# Substitutions in a minibinder against a polyketide cyclase

The target is a polyketide cyclase from Caldilineaceae.

Target sequence: MTAPRFSVEATIQIHAATGAVWEKFRQVADWPRWNPEIVSARWLQGPPWEEDSVLELRHRSLFGRVVTTTAVIRMAASQDISSKTVVWESQGAGMVAVHTAQFSDNLGGCRLYARHTYHGWPALLLALLRGRQEAKLRQAMAALKAYVEQR

Starting binder sequence: DDDAEKEFIELIEKLQEVLEDIDDDDDDDRRRRRDGDDGLDAREIFIIAFLRELLRRNPDNPELRRVIRYFL

Folding the sequences together gives this model.
């Protein structure tokens, strides 16, 4: 039986150069400054944003409980000068979570695409709360936009 | 195991049907107007209560309890 799967995704336009957006995003220790769901983030192992590097996140779960997870960088690639794709993966609570962020040039600024995909039977629970999950993703992306554009 | 997973999936599907009834009875306009609200709505309160009851009725299932406690 194929494990259940649930995804949310969104796209936002940021009025800043792609490189400037990436420079702010890649500083994971600063994520709590703009992302209300993140309490702290730090690298545990390996260089920042390289494959197999390990990131520790303290973040808010579905109903606000602060949990600690570790994530492994699965991809950090540039296809050309104007795009960057990163993928990180974590495990916990009977789920595997895969997170994608893609930064690309668009309309004189940066298009950010983000996706969260959850595998495992608890993902069915997340699917019941799709609206809440989508709102949280959009709020985090809007917060990054505000953070980047204010400087 | 497969049978326990199938039973859990069936319970989730039934929960979804109940939640649809709650959303219909509650207020369609309220759902549309609640963008950015970080409070709990009626269906979220029901889901939390359901998860707490599932925890109470399954004291001898550590994997299920770990999953539920992660969210609560």
């Amino acid at each position: 039986m194929t494990a259940p799967r649930f995804s949310v995704e969104a796209t936002i336009q940021i009025h800043a150069a792609t490189g400037a957006v990436w420079e702010k995003f890649r500083q994971v220790a600063d994520w709590p400054r703009w992302n209300p769901e993140i309490v702290s983030a730090r690298w545990l192992q390996g260089p920042p944003w390289e494959e197999d590097s390990v990131l520790e996140l303290r973040h808010r779960s579905l109903f606000g409980r602060v949990v600690t997870t570790t994530a492994v960088i699965r991809m950090a690639a540039s296809q050309d000068i104007s795009s960057k794709t990163v993928v990180w993966e974590s495990q916990g609570a009977g789920m595997v979570a895969v997170h994608t962020a893609q930064f690309s040039d668009n309309l004189g600024g940066c298009r950010l695409y983000a996706r969260h995909t959850y595998h495992g039977w608890p993902a069915l629970l997340l699917a019941l709360l799709r609206g809440r999950q989508e709102a949280k993703l959009r709020q985090a992306m809007a917060a990054l936009k505000a953070y980047v554009e204010q400087r | 195991d497969d049978d326990a997973e199938k039973e859990f999936i069936e319970l989730i599907e039934k929960l979804q049907e109940v939640l649809e009834d709650i959303d219909d009875d509650d207020d369609d306009d309220r759902r549309r107007r609640r963008d950015g609200d970080d409070g709990l709505d009626a269906r979220e309160i029901f889901i939390i209560a359901f998860l707490r009851e599932l925890l109470r009725r399954n004291p001898d299932n550590p994997e299920l309890r770990r999953v539920i406690r992660y969210f609560l």

Nothing here has been measured: all structures and effects on binding are a model's predictions.

## Round 1

What does I9R do to binding? It is predicted to strengthen it, and this variant becomes the incumbent, the design on which further substitutions are made.

Arg9, in the binder's first helix, lies against target Leu124 as isoleucine did. Binder Phe8 gains target Pro122 and Leu125, and binder Ala4 reaches target Trp121, though some contacts elsewhere lapse. Arginine may suit this spot because its hydrocarbon stem can cover leucine while its charge stays in water.

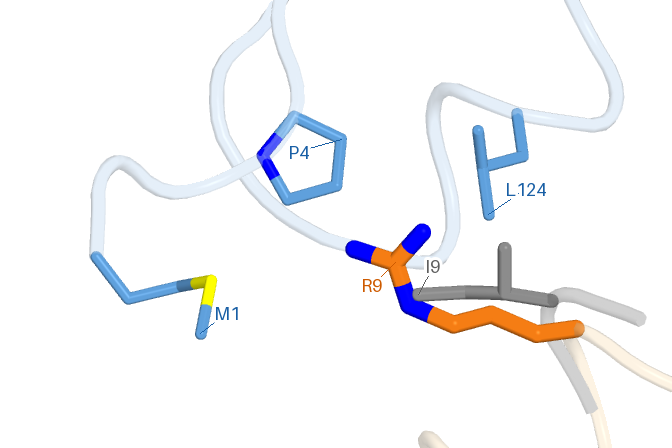
I9R, with the old side chain in gray, the new one in orange and target Met1, Pro4 and Leu124 in blue. In every panel, a dashed line is a polar contact in that particular model; the description keeps to bonds found in a majority of the models.

## Round 2

Will R69L let the binder engage the target more strongly? No, far less strongly in the prediction, so the incumbent stays.

In the binder's third helix, Arg69 hydrogen-bonds through its backbone to target Arg65, whereas Leu69 only grazes that residue. Leucine has the same backbone groups, so the loss is probably indirect, and need not mean that this position requires arginine.

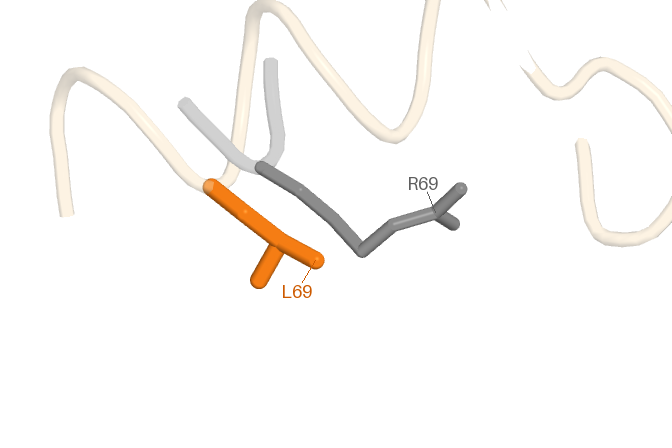
R69L, with no target residue near enough to be drawn.

## Round 3

Does I48K/L64R/V67N make this a better or a worse binder? A much worse one, as modelled, and the set is dropped.

In the binder's second helix, Lys48 keeps isoleucine's contact with target Phe63. In its third, Arg64 loses a faint touch on target Trp121, and Asn67 meets target Ala93 instead of Trp121 and Pro122. Putting polar groups beside those nonpolar rings may be costly, but this round cannot apportion the blame.

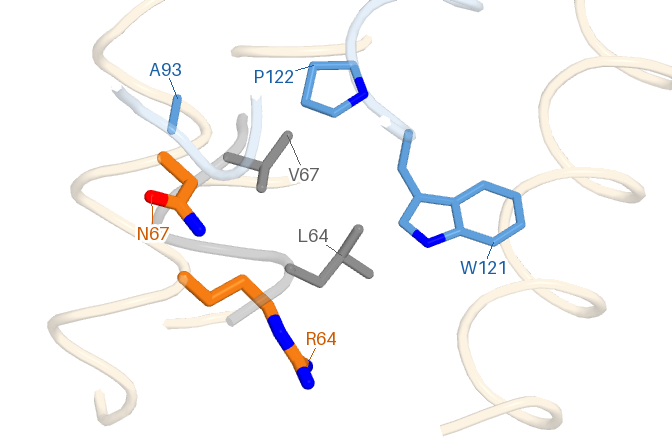
V67N and L64R, with target Ala93, Trp121 and Pro122.

## Round 4

Is the D37L variant expected to keep, gain or lose binding? It is likely to lose binding, and the incumbent stands.

Binder Asp37 sits in a loop with no lasting hold on the target. Leucine merely brushes target Arg132 and Gln139, polar partners that offer it little burial. Such slight contacts do not clearly explain the decline.

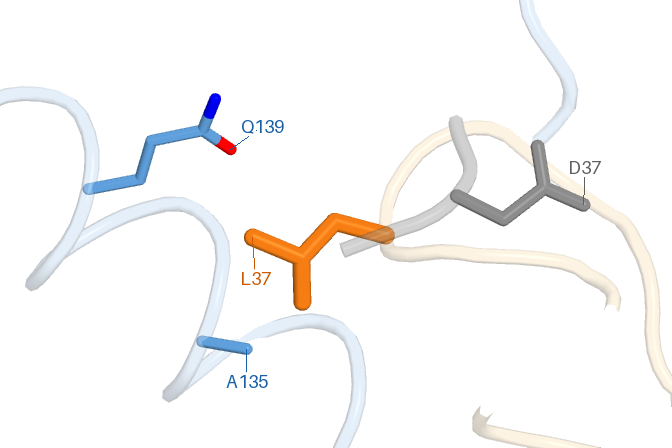
D37L, with the old binder laid onto the new pose, beside target Ala135 and Gln139.

## Round 5

What does F71L do to binding? It greatly weakens predicted binding and is discarded.

Phe71, in the binder's third helix, nestles among target Leu62, Met95, Pro122, Leu125 and Leu126. Leucine retains only Leu125 and Leu126. Being hydrophobic is apparently not enough: this pocket seems to need the reach and breadth of the ring.

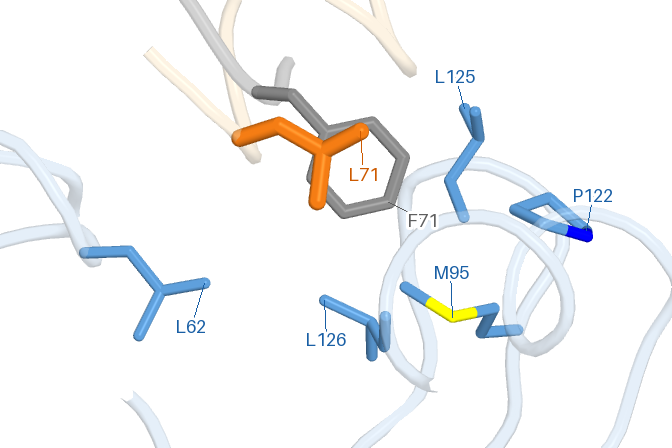
F71L, with target Leu62, Met95, Pro122, Leu125 and Leu126.

## Round 6

Will F8L give the binder a firmer grip on the target? No, the computed grip is far weaker, so Phe8 stays.

From the binder's first helix, Phe8 spans target Trp121, Pro122, Leu124 and Leu125. Leucine reaches only Trp121, which also loses its contacts with binder Ala4 and Glu63. The broad ring probably helps seat the binder along this target helix.

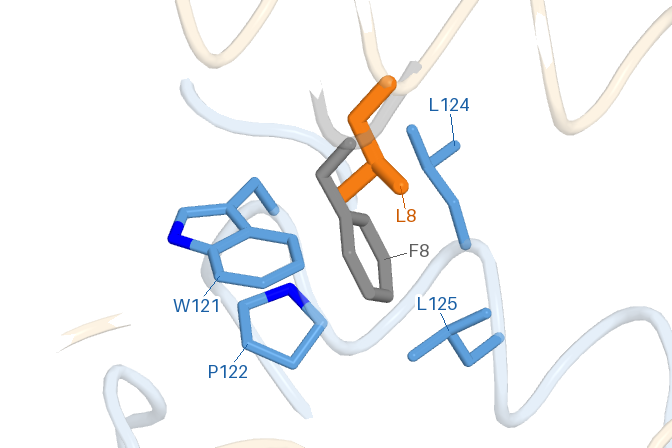
F8L, with target Trp121, Pro122, Leu124 and Leu125.

## Round 7

Is the binder better or worse with L40E/E63F/F71M? Far worse, by prediction, and none of these substitutions is kept.

In the incumbent, loop residue Leu40 skims target Phe63 and Arg132, third-helix Glu63 rests on target Trp121, and binder Phe71 fills its pocket. The variant cannot be placed reliably on the target, so its contacts are unknown. Losing the ring is a plausible cause given round 5, but the other substitutions may contribute.

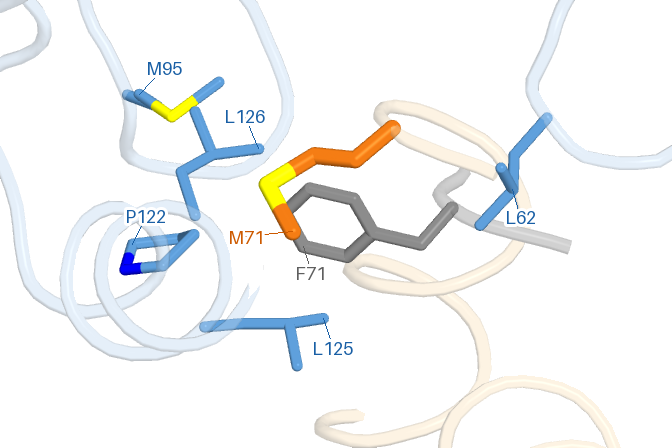
F71M, with target Leu62, Met95, Pro122, Leu125 and Leu126.

## Round 8

What does I48K alone do to binding? It strengthens modelled binding and joins I9R in the incumbent.

Like isoleucine, binder Lys48 leans on target Phe63, which gains binder Leu40 as a partner and loses binder Glu44. Lysine can lay its long chain along an aromatic ring, and its charge may favor the ring's face or the surrounding water. The setback in round 3 now points toward L64R, V67N or both.

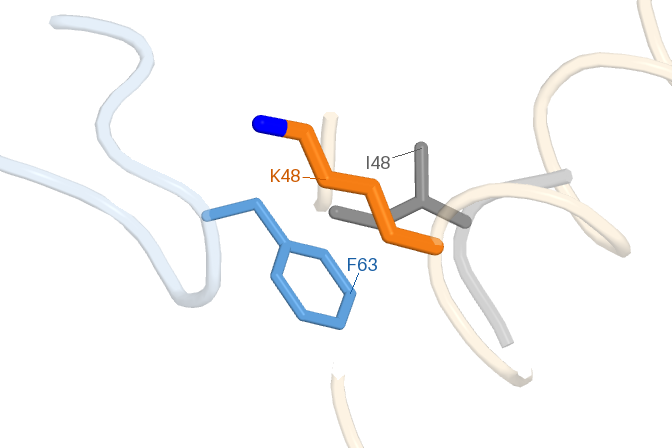
I48K, with target Phe63.

## Round 9

With Lys48 in place, should the F71L variant keep, gain or lose binding? It is expected to lose a great deal, and the incumbent holds.

Binder Phe71 now supplements its packing with backbone hydrogen bonds to target Ser61 and Phe63. Leucine lacks these bonds and again touches only target Leu125 and Leu126, while binder Tyr70 loses its own bond to Ser61. The ring may therefore position the nearby backbone as well as fill the pocket.

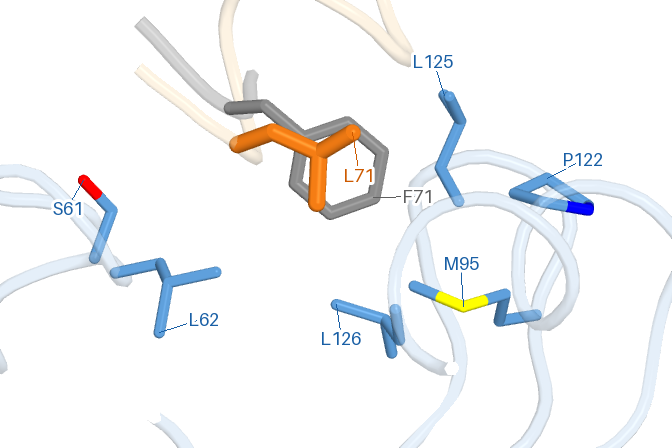
F71L, with target Ser61, Leu62, Met95, Pro122, Leu125 and Leu126.

## Round 10

Will L40D/F71W/L72W let the binder engage more strongly? No, predicted engagement is much weaker, and the variant is set aside.

Beforehand, binder Leu40 lies on target Phe63, binder Phe71 occupies the pocket, and the binder's terminal Leu72 grazes target Ser61, Phe63 and Arg65. Afterward, no trustworthy arrangement of the complex emerges. Tryptophan could crowd the pocket and aspartate could suit Phe63 poorly, but neither effect is isolated.

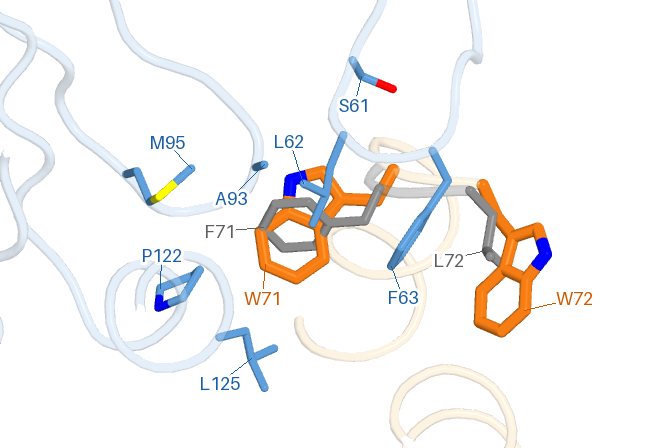
F71W and L72W, with target Ser61, Leu62, Phe63, Ala93, Met95, Pro122 and Leu125.

## Round 11

Does E5F turn this into a better or a worse binder? The prediction is a far worse binder, so Glu5 remains.

Either side chain at this first-helix position contacts target Trp121. With phenylalanine, however, binder Ala4 leaves Trp121, and binder Phe8 parts from target Pro122 and Leu125. The added ring seems to disturb its neighbors' packing, despite contacts gained farther away.

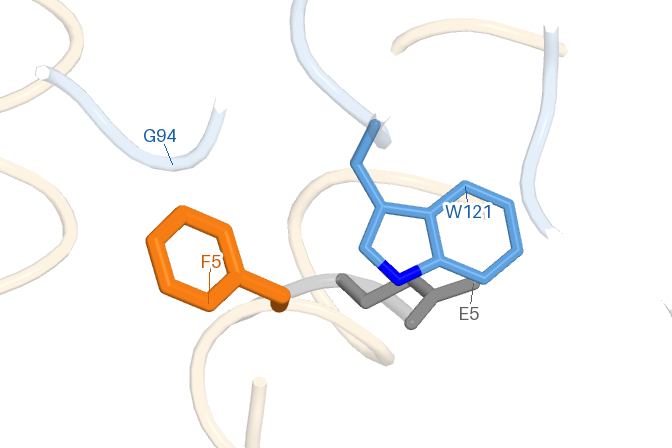
E5F, with target Gly94 and Trp121.

## Round 12

Is K48N likely to preserve, raise or lower binding? It is predicted to lower it sharply, and Lys48 is retained.

Binder Asn48 still touches target Phe63, so the contacts alone do not explain the drop. Asparagine is short and neutral, and lysine's advantage over both it and isoleucine may come from length, positive charge or the two together.

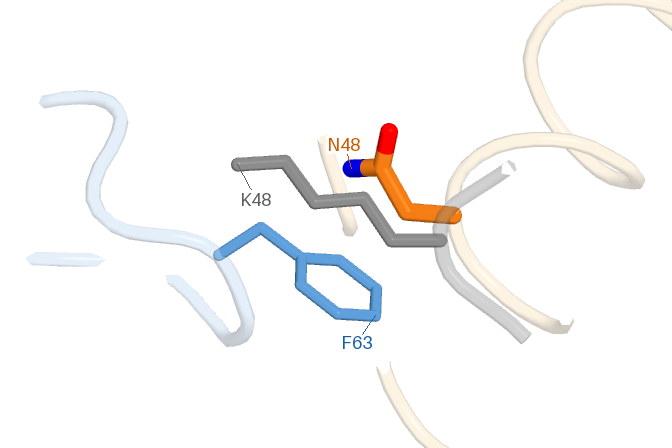
K48N, with target Phe63.

## Round 13

What does E63W do to binding? Computed binding falls steeply, leaving the incumbent unchanged.

Binder Glu63 rests against target Trp121, whereas the new tryptophan meets target Pro122. Binder Ala4 and Val67 lose Trp121, and binder Arg9 moves onto it from target Leu124. As in round 11, extra bulk appears to rearrange an already well-fitted patch.

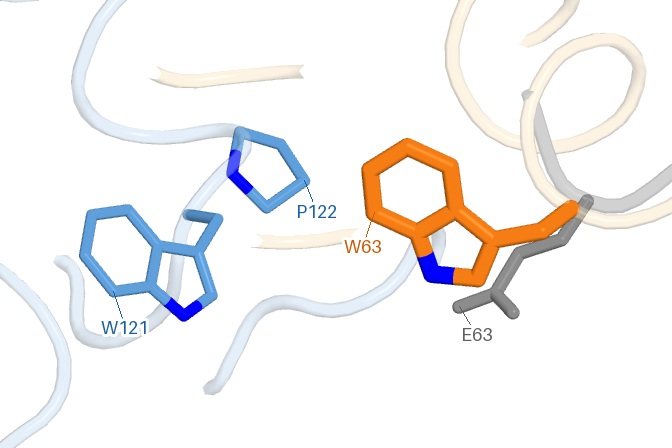
E63W, with target Trp121 and Pro122.

## Round 14

Will R43K make the binder hold the target more tightly? No, the modelled hold is much looser, and Arg43 stays.

From the binder's second helix, both arginine and lysine donate a hydrogen bond to the backbone of target Leu128, so no lost bond accounts for the result. Arginine's longer reach and flat, branched tip may give better geometry than lysine's amine.

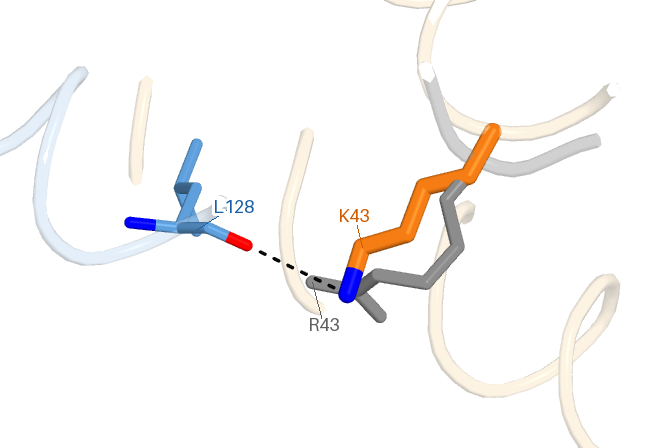
R43K, with target Leu128.

## Round 15

Would L51W yield a better or a worse binder? A far worse one is predicted, and the substitution is not adopted.

Leu51, in the binder's second helix, sits just within reach of target Phe63 and Leu125. With tryptophan there, the binder's placement becomes too uncertain to interpret. There may be too little room for so large a ring, either at the interface or between the binder's helices.

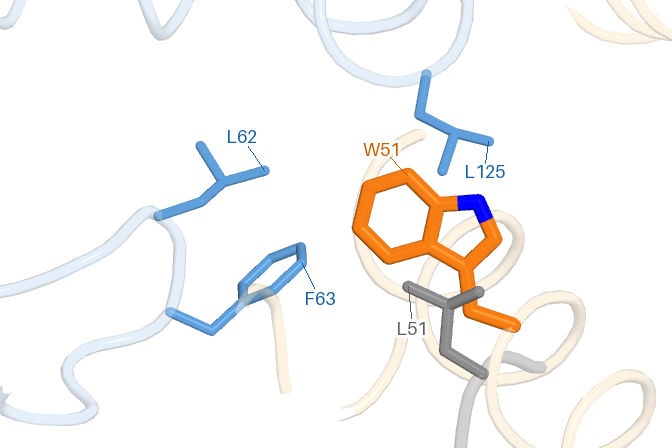
L51W, with target Leu62, Phe63 and Leu125.

## Round 16

Is the D1I variant expected to keep, gain or lose binding? It is expected to lose binding, so the incumbent carries on.

Asp1, at the binder's amino terminus, lightly touches target Trp121, while isoleucine finds no stable partner. That small difference explains little, though an exposed chain end may simply favor a polar residue.

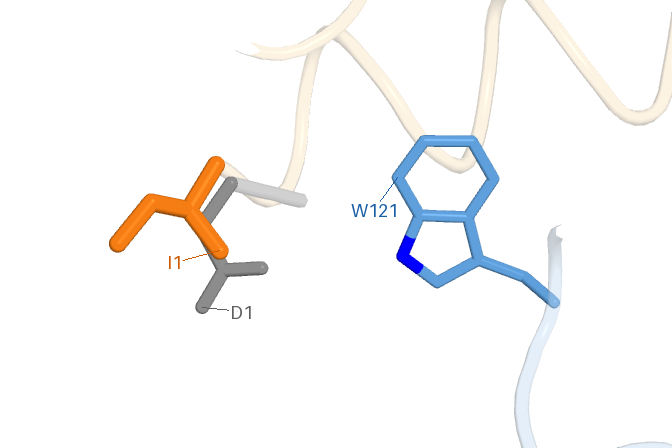
D1I, with target Trp121.

## Round 17

What does R34S/D37L/R69L do to binding? It strengthens predicted binding, and the whole set enters the incumbent.

Binder loop positions 34 and 37 make no persistent target contact before or after. Binder Leu69 forms a backbone hydrogen bond to target Arg65, which Arg69 only brushes in the outgoing incumbent. Binder Ile47 and Leu51 gain target Leu125, and binder Tyr70 gains target Met95.

D37L and R69L each fared worse alone, before Lys48 was present. The gain could reflect R34S, the combination or the changed background, and no variant separates these.

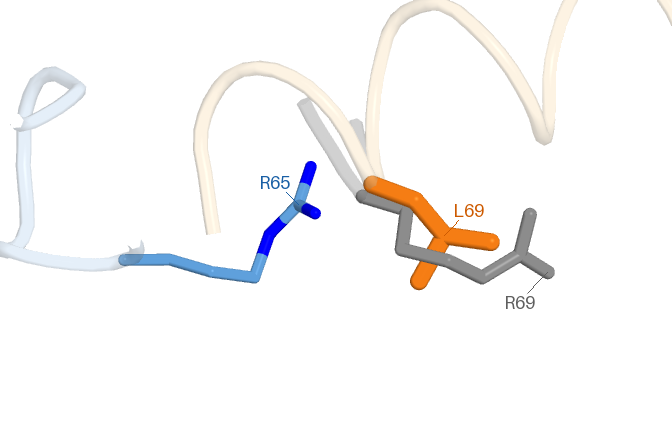
R69L, with target Arg65.

## The resulting design

The best design overall carries I9R/R34S/D37L/I48K/R69L. It is predicted to bind far better than the starting design, and its interface is modelled with confidence.

Final sequence: DDDAEKEFRELIEKLQEVLEDIDDDDDDDRRRRSDGLDGLDAREIFIKAFLRELLRRNPDNPELRRVILYFL

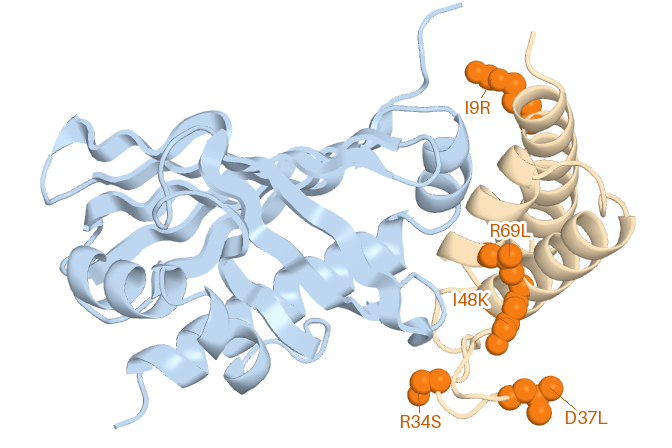
The whole final complex, with the target in pale blue, the binder in pale orange and side chains that differ from the start as orange spheres.

## What this target wants from a binder

The predictions favor close-fitting coverage of the target's hydrophobic surface from Trp121 to Leu129 and around Leu62, Phe63 and Met95. Phenylalanine is preferred over leucine at binder positions 8 and 71, which appear to anchor the interface. Binder Ile12, Leu15, Leu19, Ile47, Leu51 and Val67 add nonpolar packing, though most were not varied individually.

Long, positively charged side chains are favored at particular binder sites: Arg9 on target Leu124, Lys48 on target Phe63, and Arg43 at the backbone of target Leu128, where lysine is a poor substitute. The modelled interface also includes a salt bridge from binder Glu44 to target Arg132, and backbone hydrogen bonds from binder positions 69, 70 and 71 to target Arg65, Ser61 and Phe63, respectively.

The predictions disfavor shrinking either anchor, adding bulky aromatics at binder positions 5, 51 or 63, placing asparagine at 48 or isoleucine at 1, and making 64 and 67 polar together. They favor leucine at 37 and 69 only in the combination with Ser34 and Lys48, so a substitution is best judged in the design that will carry it.